# Mutations in an antibody Fv against an Enterobacterales DUF596 domain-containing protein

Target sequence: MISELSEKEYKELADAAEGQTLDAILCYAVPDPCPPGFTFSERRELFFWVLKRLLNDGRIRLAKHGKFLEGSVEEQVELFRRAFPLTEPEMEDGIWFFDEACPGGAVWVLKDGSLEWT

Starting Fv: VH: EVQLVQSGAEVKKPGSSVKVSCKASGGNSRLLYASWVRQAPGQGLEWMGGIDTEYGTTNYAQKFQGRVTITADESTSTAYMELSSLRSEDTAVYYCARGLGPKPPGIYSWGQGTLVTVSS VL: NFMLTQPHSVSESPGKTVTISCTRSSGSYNLGERYWYQQRPGSAPTTVIYRASNRKSGVPDRFSGSIDSSSNSASLTISGLKTEDEADYYCQSYDKSLNEMVFGGGTKLTVL

Backbone model:
């Protein structure tokens, strides 16, 4: 079962997703090459892995209604795990990230220290 | 999937205005970021502008700045595009479209199109 | 600002594979903002690929998107061509500096 990306894959994903909403992370969380039978459950686990990495690396913060989420990185990722749809149709190809059920959105921390809100 | 249903075809005289409506229904019927794209006969797709429906913030293509007005009514899940000072070259099919979120990188759902014919 | 360049037309036989290219002319690099639309004659466009290479739900898996960051380009590949795949195909990206969507000129696919 695939649950993480290589360092090269992660770096490429993080660079491509910078400045974008969290649905971009889900869209880019695909192994290269993509193995036969890659499942939505595996894509969910890759999303959580990437989210945790981005938070730990200080590349993003999470916010809802203009307020930063509180708690440890682990607690914030757990909020997403609990809220995240279990089936692919419920994601509506990523539209779920803009529903009230989503715990938060990305705020990118740029190299100069400025914030890019999404 | 959301369905985008547009108002019917219109025939207009040069110098007049047209207002096309687009109602979202089914699925997640929020408009999010609504866009308008037109296609003249035998031509490609041309983006006109869009609106962040939560805040009413608009973006217009430079070509249409000053002639196009895009509005939305979240309570009815309906977006509107009004094009003024019509000319014969404005004859086209006008499509409404919805993206995935409040920012406008692309189009996920398309309306059926509204033919606007401008003739004297 | 930038342009997206597509071949004007491509053709291939049923059952074969075709690739349609979309090359960004200049400027800042953002491969994640590439979309592909299909428009059959007389119909509204439909979304095939969103956010780089993700296939919209309901699109057959013989359609695939790819991104080549080194050449600032994307490709739509259609394998096992069917006569119903005959359509115009548009790539699209986003110009952050102008806040505008940018479409390629379209590619007419003929299946013979």
């Amino acid at each position: 079962m695939i649950s993480e990306l290589s360092e090269k894959e992660y770096k490429e994903l993080a660079d491509a997703a910078e400045g974008q909403t969290l649905d971009a992370i889900l869209c880019y969380a695909v192994p290269d090459p993509c193995p036969p039978g890659f499942t939505f459950s595996e894509r969910r686990e890759l999303f959580f892995w990437v989210l945790k990495r981005l938070l730990n690396d200080g590349r993003i913060r999470l916010a809802k209604h203009g307020k930063f989420l509180e708690g440890s990185v682990e607690e914030q990722v757990e909020l997403f795990r609990r809220a995240f749809p279990l089936t692919e149709p419920e994601m509506e190809d990523g539209i779920w990230f803009f529903d009230e059920a989503c715990p938060g959105g990305a705020v990118w921390v740029l190299k100069d220290g400025s914030l890019e809100w999404t | 999937e959301v369905q985008l249903v547009q108002s019917g075809a219109e025939v207009k005289k040069p110098g007049s205005s047209v207002k096309v409506s687009c109602k979202a229904s089914g699925g997640n019927s929020r408009l999010l970021y609504a866009s308008w794209v037109r296609q003249a006969p035998g031509q490609g797709l041309e983006w006109m502008g869009g609106i962040d429906t939560e805040y009413g913030t608009t973006n217009y293509a430079q070509k249409f700045q000053g002639r196009v007005t895009i509005t939305a009514d979240e309570s009815t899940s309906t977006a509107y595009m009004e094009l003024s000072s019509l000319r014969s070259e404005d004859t086209a099919v006008y499509y409404c479209a919805r993206g995935l979120g409040p920012k406008p990188p692309g189009i996920y759902s398309w309306g059926q199109g509204t033919l606007v014919t401008v003739s004297s | 600002n930038f342009m997206l360049t597509q071949p004007h037309s491509v053709s291939e036989s049923p059952g074969k594979t075709v690739t349609i290219s979309c090359t960004r002319s200049s400027g800042s690099y953002n491969l994640g903002e590439r979309y592909w639309y299909q428009q059959r004659p007389g119909s509204a466009p439909t979304t095939v690929i969103y956010r780089a290479s993700n296939r919209k739900s309901g699109v057959p898996d013989r359609f695939s998107g790819s991104i080549d960051s080194s050449s600032n380009s994307a490709s739509l590949t259609i394998s096992g061509l069917k006569t119903e795949d005959e359509a115009d195909y548009y790539c699209q990206s986003y110009d952050k500096s102008l806040n505008e969507m940018v479409f390629g000129g379209g590619t007419k696919l003929t299946v013979l």

The site on this DUF596 protein has two main parts. The light chain covers target Q20, T21 and a helical stretch bearing D23, A24, C27 and Y28. The heavy chain lies over hydrophobic target I95 and F98, which are flanked by acidic E92 and D99. Both chains reach target D93.

All structures and binding effects described here are computed predictions, and none has been measured. Antibody residues are labelled heavy or light, and numbering runs sequentially along each chain. Each variant is compared with the baseline, the best design up to that point.

## Light G32->Y / light R51->G

Pairing light G32->Y in CDR-L1 with light R51->G in CDR-L2 leaves the prediction about level. Light Y32 trades the glycine's backbone hydrogen bond with target Y28 for packing against target E9, E12, L13 and Y28, plus a bond to the E9 backbone. Removing light R51 costs a salt bridge to target D23 and hydrogen bonds to target Q20 and T21. Gains may offset losses, though the pose also moves. The starting design remains the baseline.

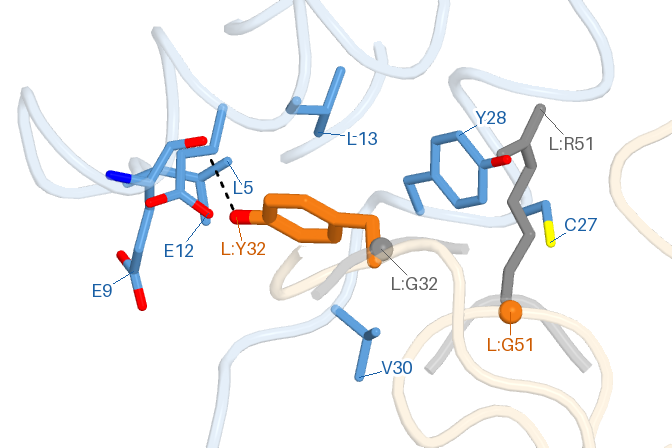
Light G32->Y / light R51->G with the old binder laid onto the new pose, showing old residues in gray, new ones in orange, and target E9, E12, L13 and Y28 in blue. Each close-up shows one of several predicted models, with close polar atoms joined by dashes; the text counts only contacts that most of the models share.

## Heavy L100->I

Heavy L100->I in CDR-H3 makes no clear difference to predicted binding. Leucine rests on target I95, while isoleucine also reaches target D23, G94 and F98. The wider contact from a similarly hydrophobic side chain brings no evident benefit, so leucine stays.

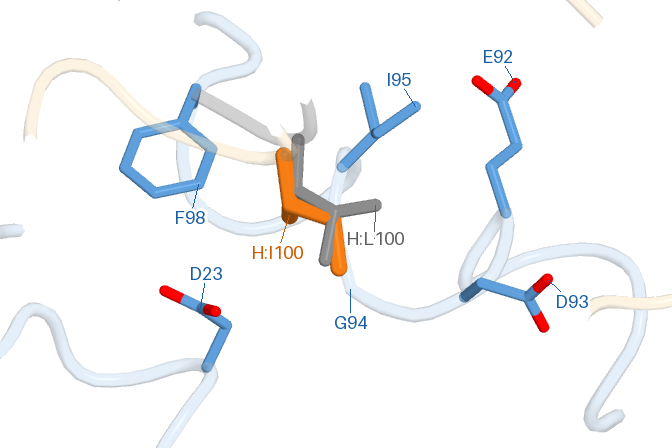
Heavy L100->I beside target D23, G94, I95 and F98.

## Heavy K103->G

With heavy K103->G in CDR-H3, the design comes out behind in the prediction. The lysine only grazes target G19, W117 and T118, and glycine makes no lasting contact. Such faint contacts explain little, although glycine may leave the loop too flexible. Lysine is kept.

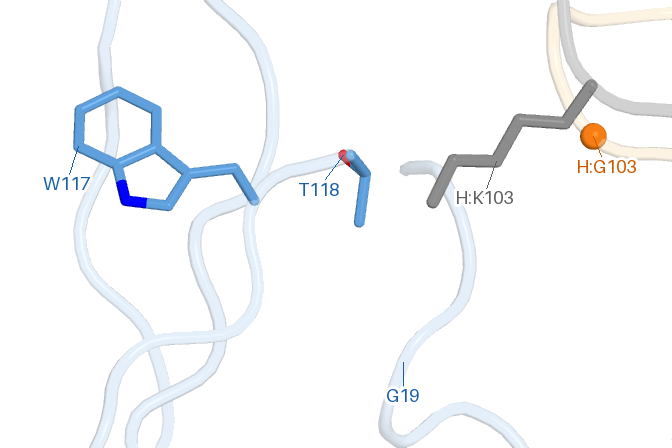
Heavy K103->G near target G19, W117 and T118.

## Heavy K103->V / light Y50->W

Combining heavy K103->V with the framework mutation light Y50->W gives a predicted tie. Heavy V103 has no stable contact with the target. Light W50 keeps the aromatic packing against target C27 and D93 but lacks the tyrosine's hydrogen bond to the D93 backbone. New packing by heavy L32 and L100 on target F98 may compensate. Neither mutation is adopted.

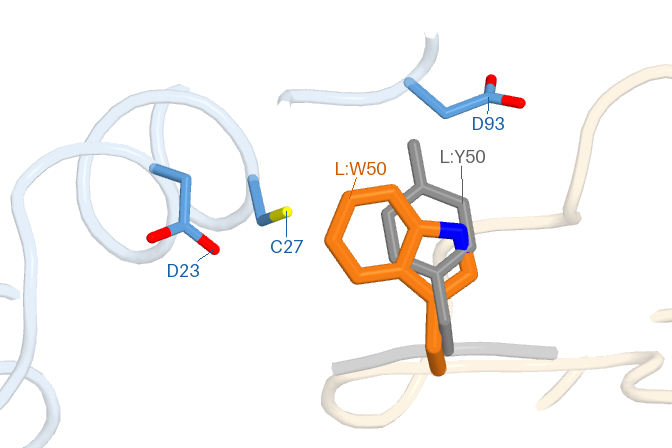
Light Y50->W with target D23, C27 and D93.

## Heavy N28->R / light G32->Y

When heavy N28->R in CDR-H1 joins light G32->Y, the modelled interface improves. Heavy N28 only brushes target E92 and I95. The longer, positively charged arginine lies against I95 and forms salt bridges with target E92 and D99, a natural match for this acidic rim.

Light Y32 packs against target A16 and Y28, while neighbouring light N30 and E33 gain hydrogen bonds in the same area. The shares of the two mutations cannot be separated, and both enter the baseline.

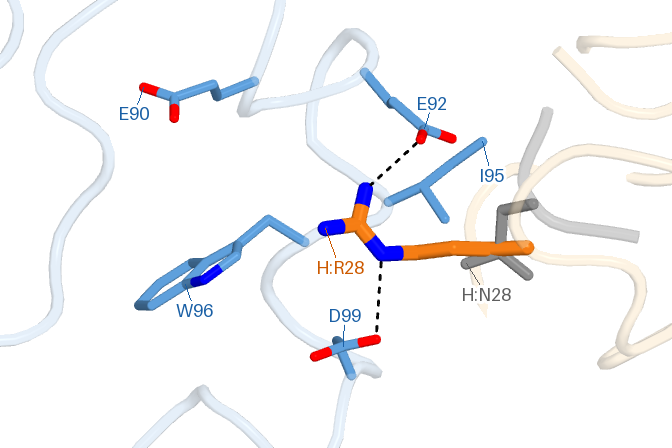
Heavy N28->R among target E92, I95 and D99.

## Heavy P102->A / light R55->Y

Heavy P102->A in CDR-H3 and light R55->Y in CDR-L2 together leave the design about as likely to bind, by the model. Alanine gives up the proline's packing on target F98. Light Y55 settles against target C27 and D93 and bonds to the backbone of D93, a residue the arginine scarcely reaches. The pose moves and light Y50 loses its packing on target C27, suggesting that contacts are mostly redistributed. The baseline stands.

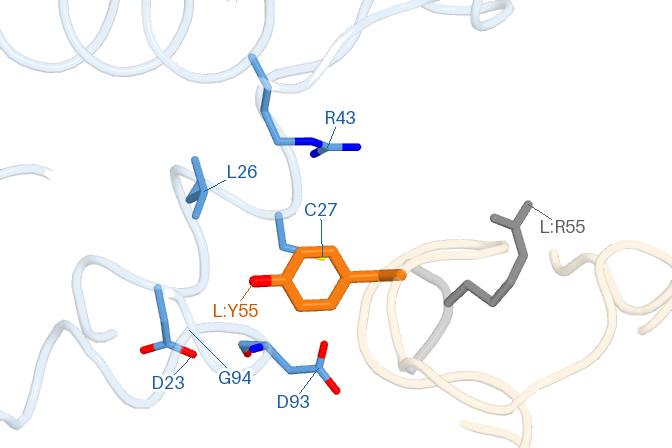
Light R55->Y near target C27, R43 and D93.

## Light N54->D

Light N54->D in CDR-L2 makes the design less likely to bind, by the model. Asparagine hydrogen-bonds to target R43 and the backbone of target C27. Aspartate gains a salt bridge with R43 but, having no side-chain donor, loses the backbone bond. That loss, or an extra negative charge on approach to a largely acidic site, may outweigh the salt bridge. Asparagine stays.

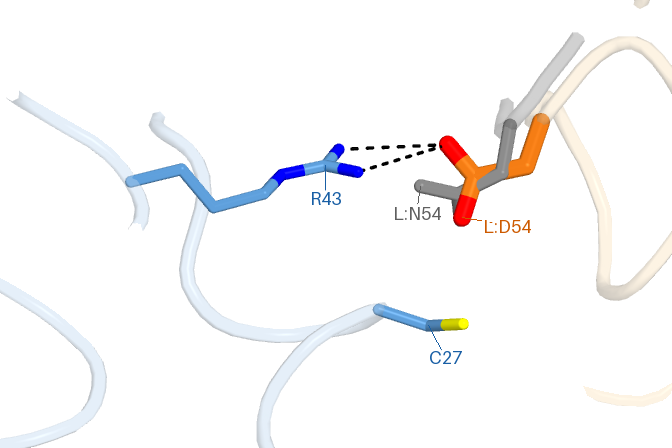
Light N54->D with target C27 and R43.

## Light Y32->I

After light Y32->I, the modelled interface deteriorates. Isoleucine still packs against target A16 and Y28, but light N30 loses its hydrogen bonds to both. The branched side chain may support the surrounding CDR-L1 loop less well, and tyrosine is retained.

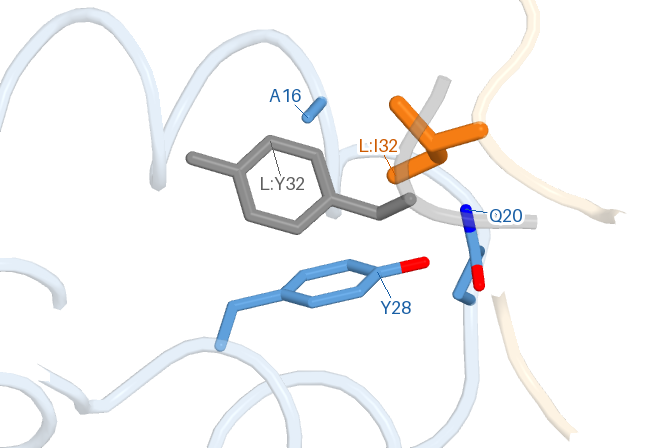
Light Y32->I beside target A16, Q20 and Y28.

## Light Y50->N / light N54->W

The variant carrying light Y50->N and light N54->W comes out far behind in the prediction. Light Y50 packs against target C27 and D93 and hydrogen-bonds to D93, and the smaller asparagine sustains none of this. Bulky light W54 lies against target R43 and E88, abandoning the hydrogen bonds to R43 and the target C27 backbone.

The pose changes, and heavy P102 and Y108 lose contacts around target D93, I95 and F98. The disruption thus spreads to both chains, though it cannot be assigned to either mutation alone. Both are discarded.

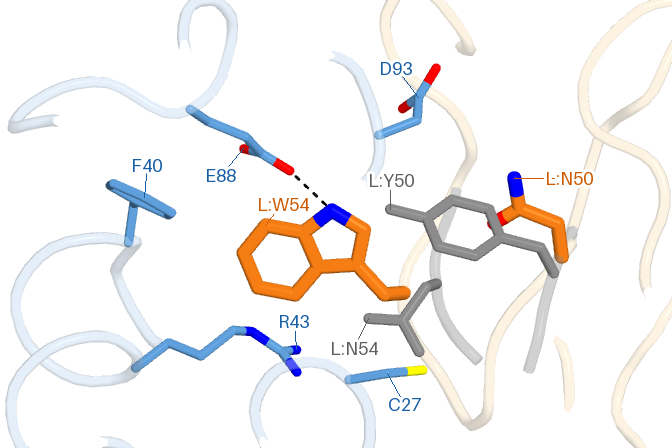
Light Y50->N / light N54->W with target C27, R43, E88 and D93.

## Heavy R28->K / light N54->S

With heavy R28->K and light N54->S, predicted binding holds roughly steady. Lysine preserves the arginine's packing and its salt bridge to target D99, though not the one to target E92. Light S54 loses the asparagine's hydrogen bonds and only skims target C27. Those bonds therefore look dispensable here, which points toward charge as the trouble with aspartate at light 54. The baseline is unchanged.

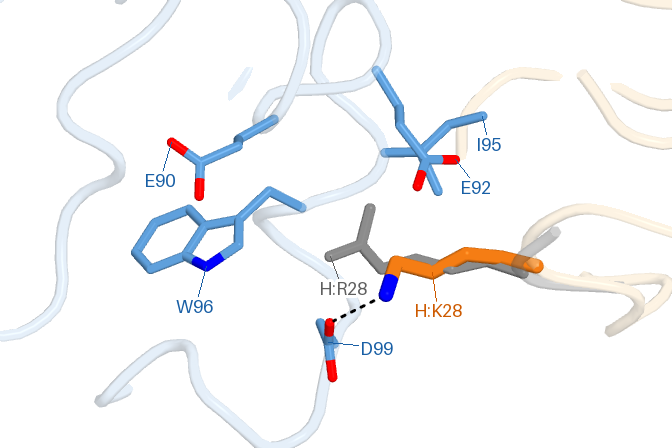
Heavy R28->K among target E92, I95 and D99.

## Heavy R28->N / light Y32->K

The reversion heavy R28->N, combined with light Y32->K, finishes about even in the prediction. Heavy N28 still touches target I95 but has neither salt bridge. Light K32 packs against target A16 and Y28 as tyrosine does, presumably through its long aliphatic stem. The contacts do not explain why losing the salt bridges costs so little. Neither mutation is carried forward.

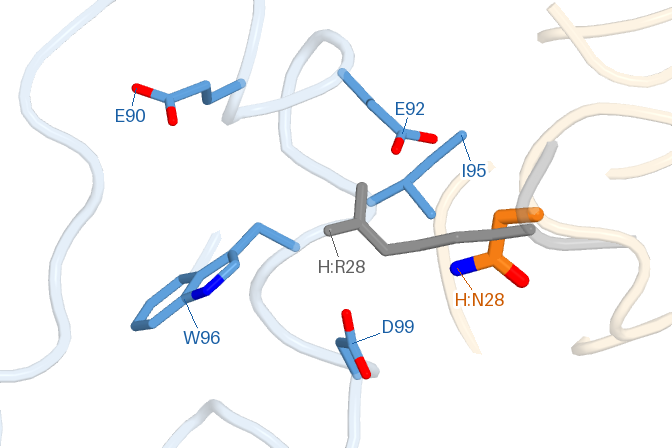
Heavy R28->N near target E92, I95 and D99.

## Heavy P104->N

Heavy P104->N in CDR-H3 comes out ahead in the prediction. Proline has no lasting target contact, whereas the asparagine amide hydrogen-bonds to target D23. Elsewhere, heavy L100 replaces heavy P102 against target F98, light E33 bonds to target Q20, and light R51 bonds to target Y28. Heavy Y108 loses its bond to target D93 and its packing on I95.

The gain may come from the new hydrogen bond, from freeing the loop of a proline's constraint, or from both. This variant becomes the baseline.

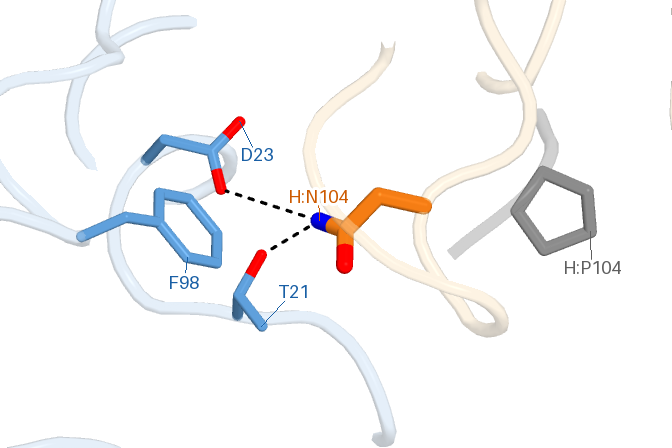
Heavy P104->N beside target T21, D23 and F98.

## Heavy L100->H / light S57->K

Heavy L100->H together with light S57->K in CDR-L2 is less likely to bind, by the model. Histidine bonds to the target D93 backbone but gives up the leucine's packing on target I95 and F98. Light K57 keeps its backbone hydrogen bond to D93 and loses the one from the serine hydroxyl. Either loss could be responsible, and both mutations are dropped.

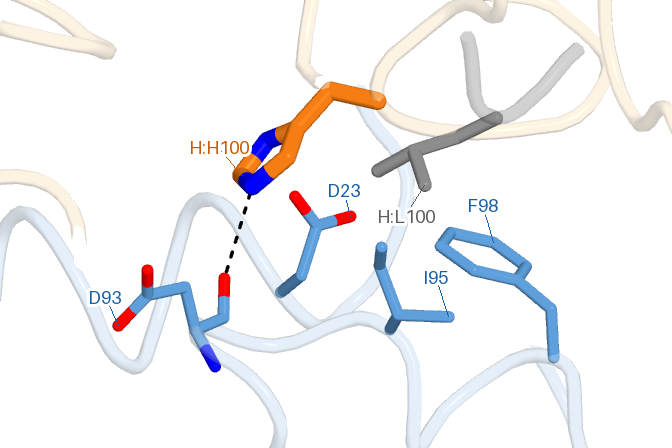
Heavy L100->H with target D93, I95 and F98.

## Heavy L100->Y / heavy G101->S

With the adjacent CDR-H3 mutations heavy L100->Y and heavy G101->S, the modelled interface improves. Tyrosine keeps the leucine's packing on target I95 and F98, extends it to target D93 and G94, and hydrogen-bonds to the backbone of target E92 and D93. Its ring and hydroxyl appear to suit a hydrophobic patch edged by exposed backbone.

Heavy S101 lightly touches target T21 and F98, where glycine has no regular contact, and heavy K103 gains contacts with target Q20 and T118. Serine may help shape the loop, so tyrosine cannot take sole credit. Both join the baseline.

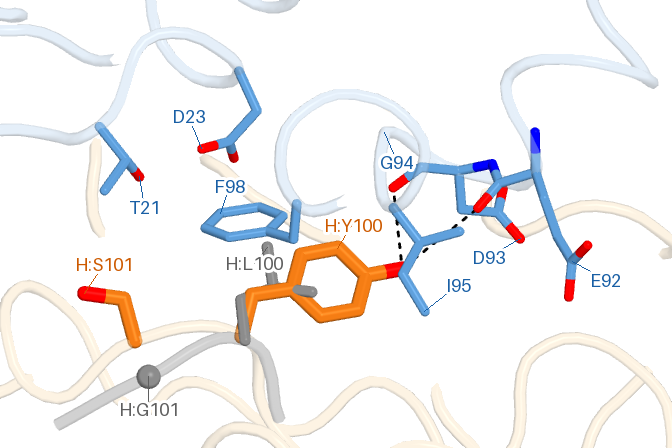
Heavy L100->Y / heavy G101->S with target T21, E92, D93, I95 and F98.

## Heavy R28->N / heavy S101->G

Two reversions, heavy R28->N and heavy S101->G, put the design behind in the prediction. Heavy N28 retains packing on target I95 but loses the salt bridges to target E92 and D99 and a bond to the target E90 backbone. Glycine loses the serine's faint contacts, and neighbouring heavy Y100 gives up its bond to target E92 and its packing on D93. Since an earlier variant tolerates heavy N28, the serine may matter more than its contacts suggest, but neither reversion is tested alone. The baseline is kept.

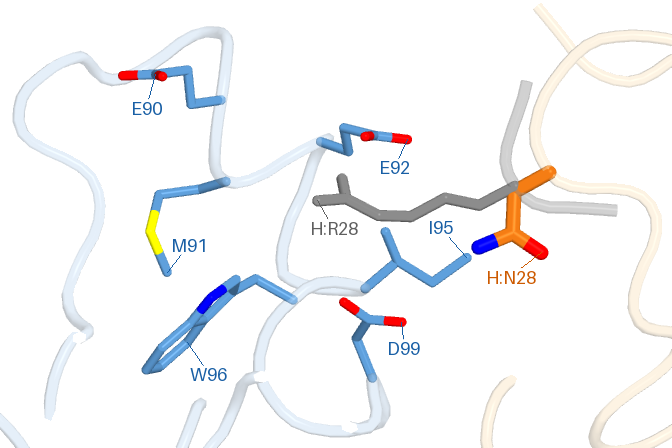
Heavy R28->N beside target E90, E92, I95 and D99.

## Heavy N28->R / heavy L100->Y / heavy G101->S / heavy P104->N / light G32->Y

The best design overall carries these five mutations. It comes out far ahead of the starting Fv in the prediction, and its interface is modelled with confidence.

Final Fv: VH: EVQLVQSGAEVKKPGSSVKVSCKASGGRSRLLYASWVRQAPGQGLEWMGGIDTEYGTTNYAQKFQGRVTITADESTSTAYMELSSLRSEDTAVYYCARGYSPKNPGIYSWGQGTLVTVSS VL: NFMLTQPHSVSESPGKTVTISCTRSSGSYNLYERYWYQQRPGSAPTTVIYRASNRKSGVPDRFSGSIDSSSNSASLTISGLKTEDEADYYCQSYDKSLNEMVFGGGTKLTVL

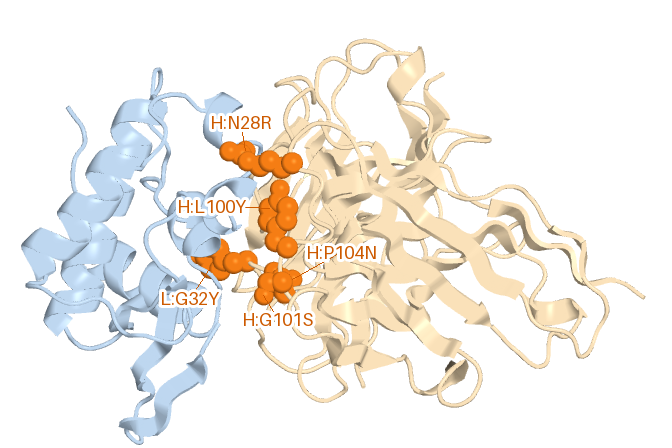
The whole final complex, with the target in pale blue, the binder in pale orange and side chains that differ from the start as orange spheres.

## What this target wants from a binder

The predictions favor hydrophobic cover over target I95 and F98, combined with hydrogen bonds around target D93. Heavy Y100, adopted alongside heavy S101, supplies both. Heavy L32 adds packing, while aromatic light Y50 and small, polar light S57 hold D93. A long cationic side chain at heavy 28 matches target E92 and D99, although one variant does without it at no clear cost.

Around target A16 and Y28, the model prefers tyrosine to isoleucine at light 32 and tolerates lysine in one pairing. Light R51 provides a positive partner for target D23. Asparagine is favored over proline at heavy 104, possibly for loop shape, since its bond to D23 is not a consistent feature of the final design.

The predictions argue against glycine at heavy 103, aspartate at light 54, and heavy H100 paired with light K57. The largest predicted penalty comes from removing the aromatic ring at light 50 while placing a bulky one at light 54.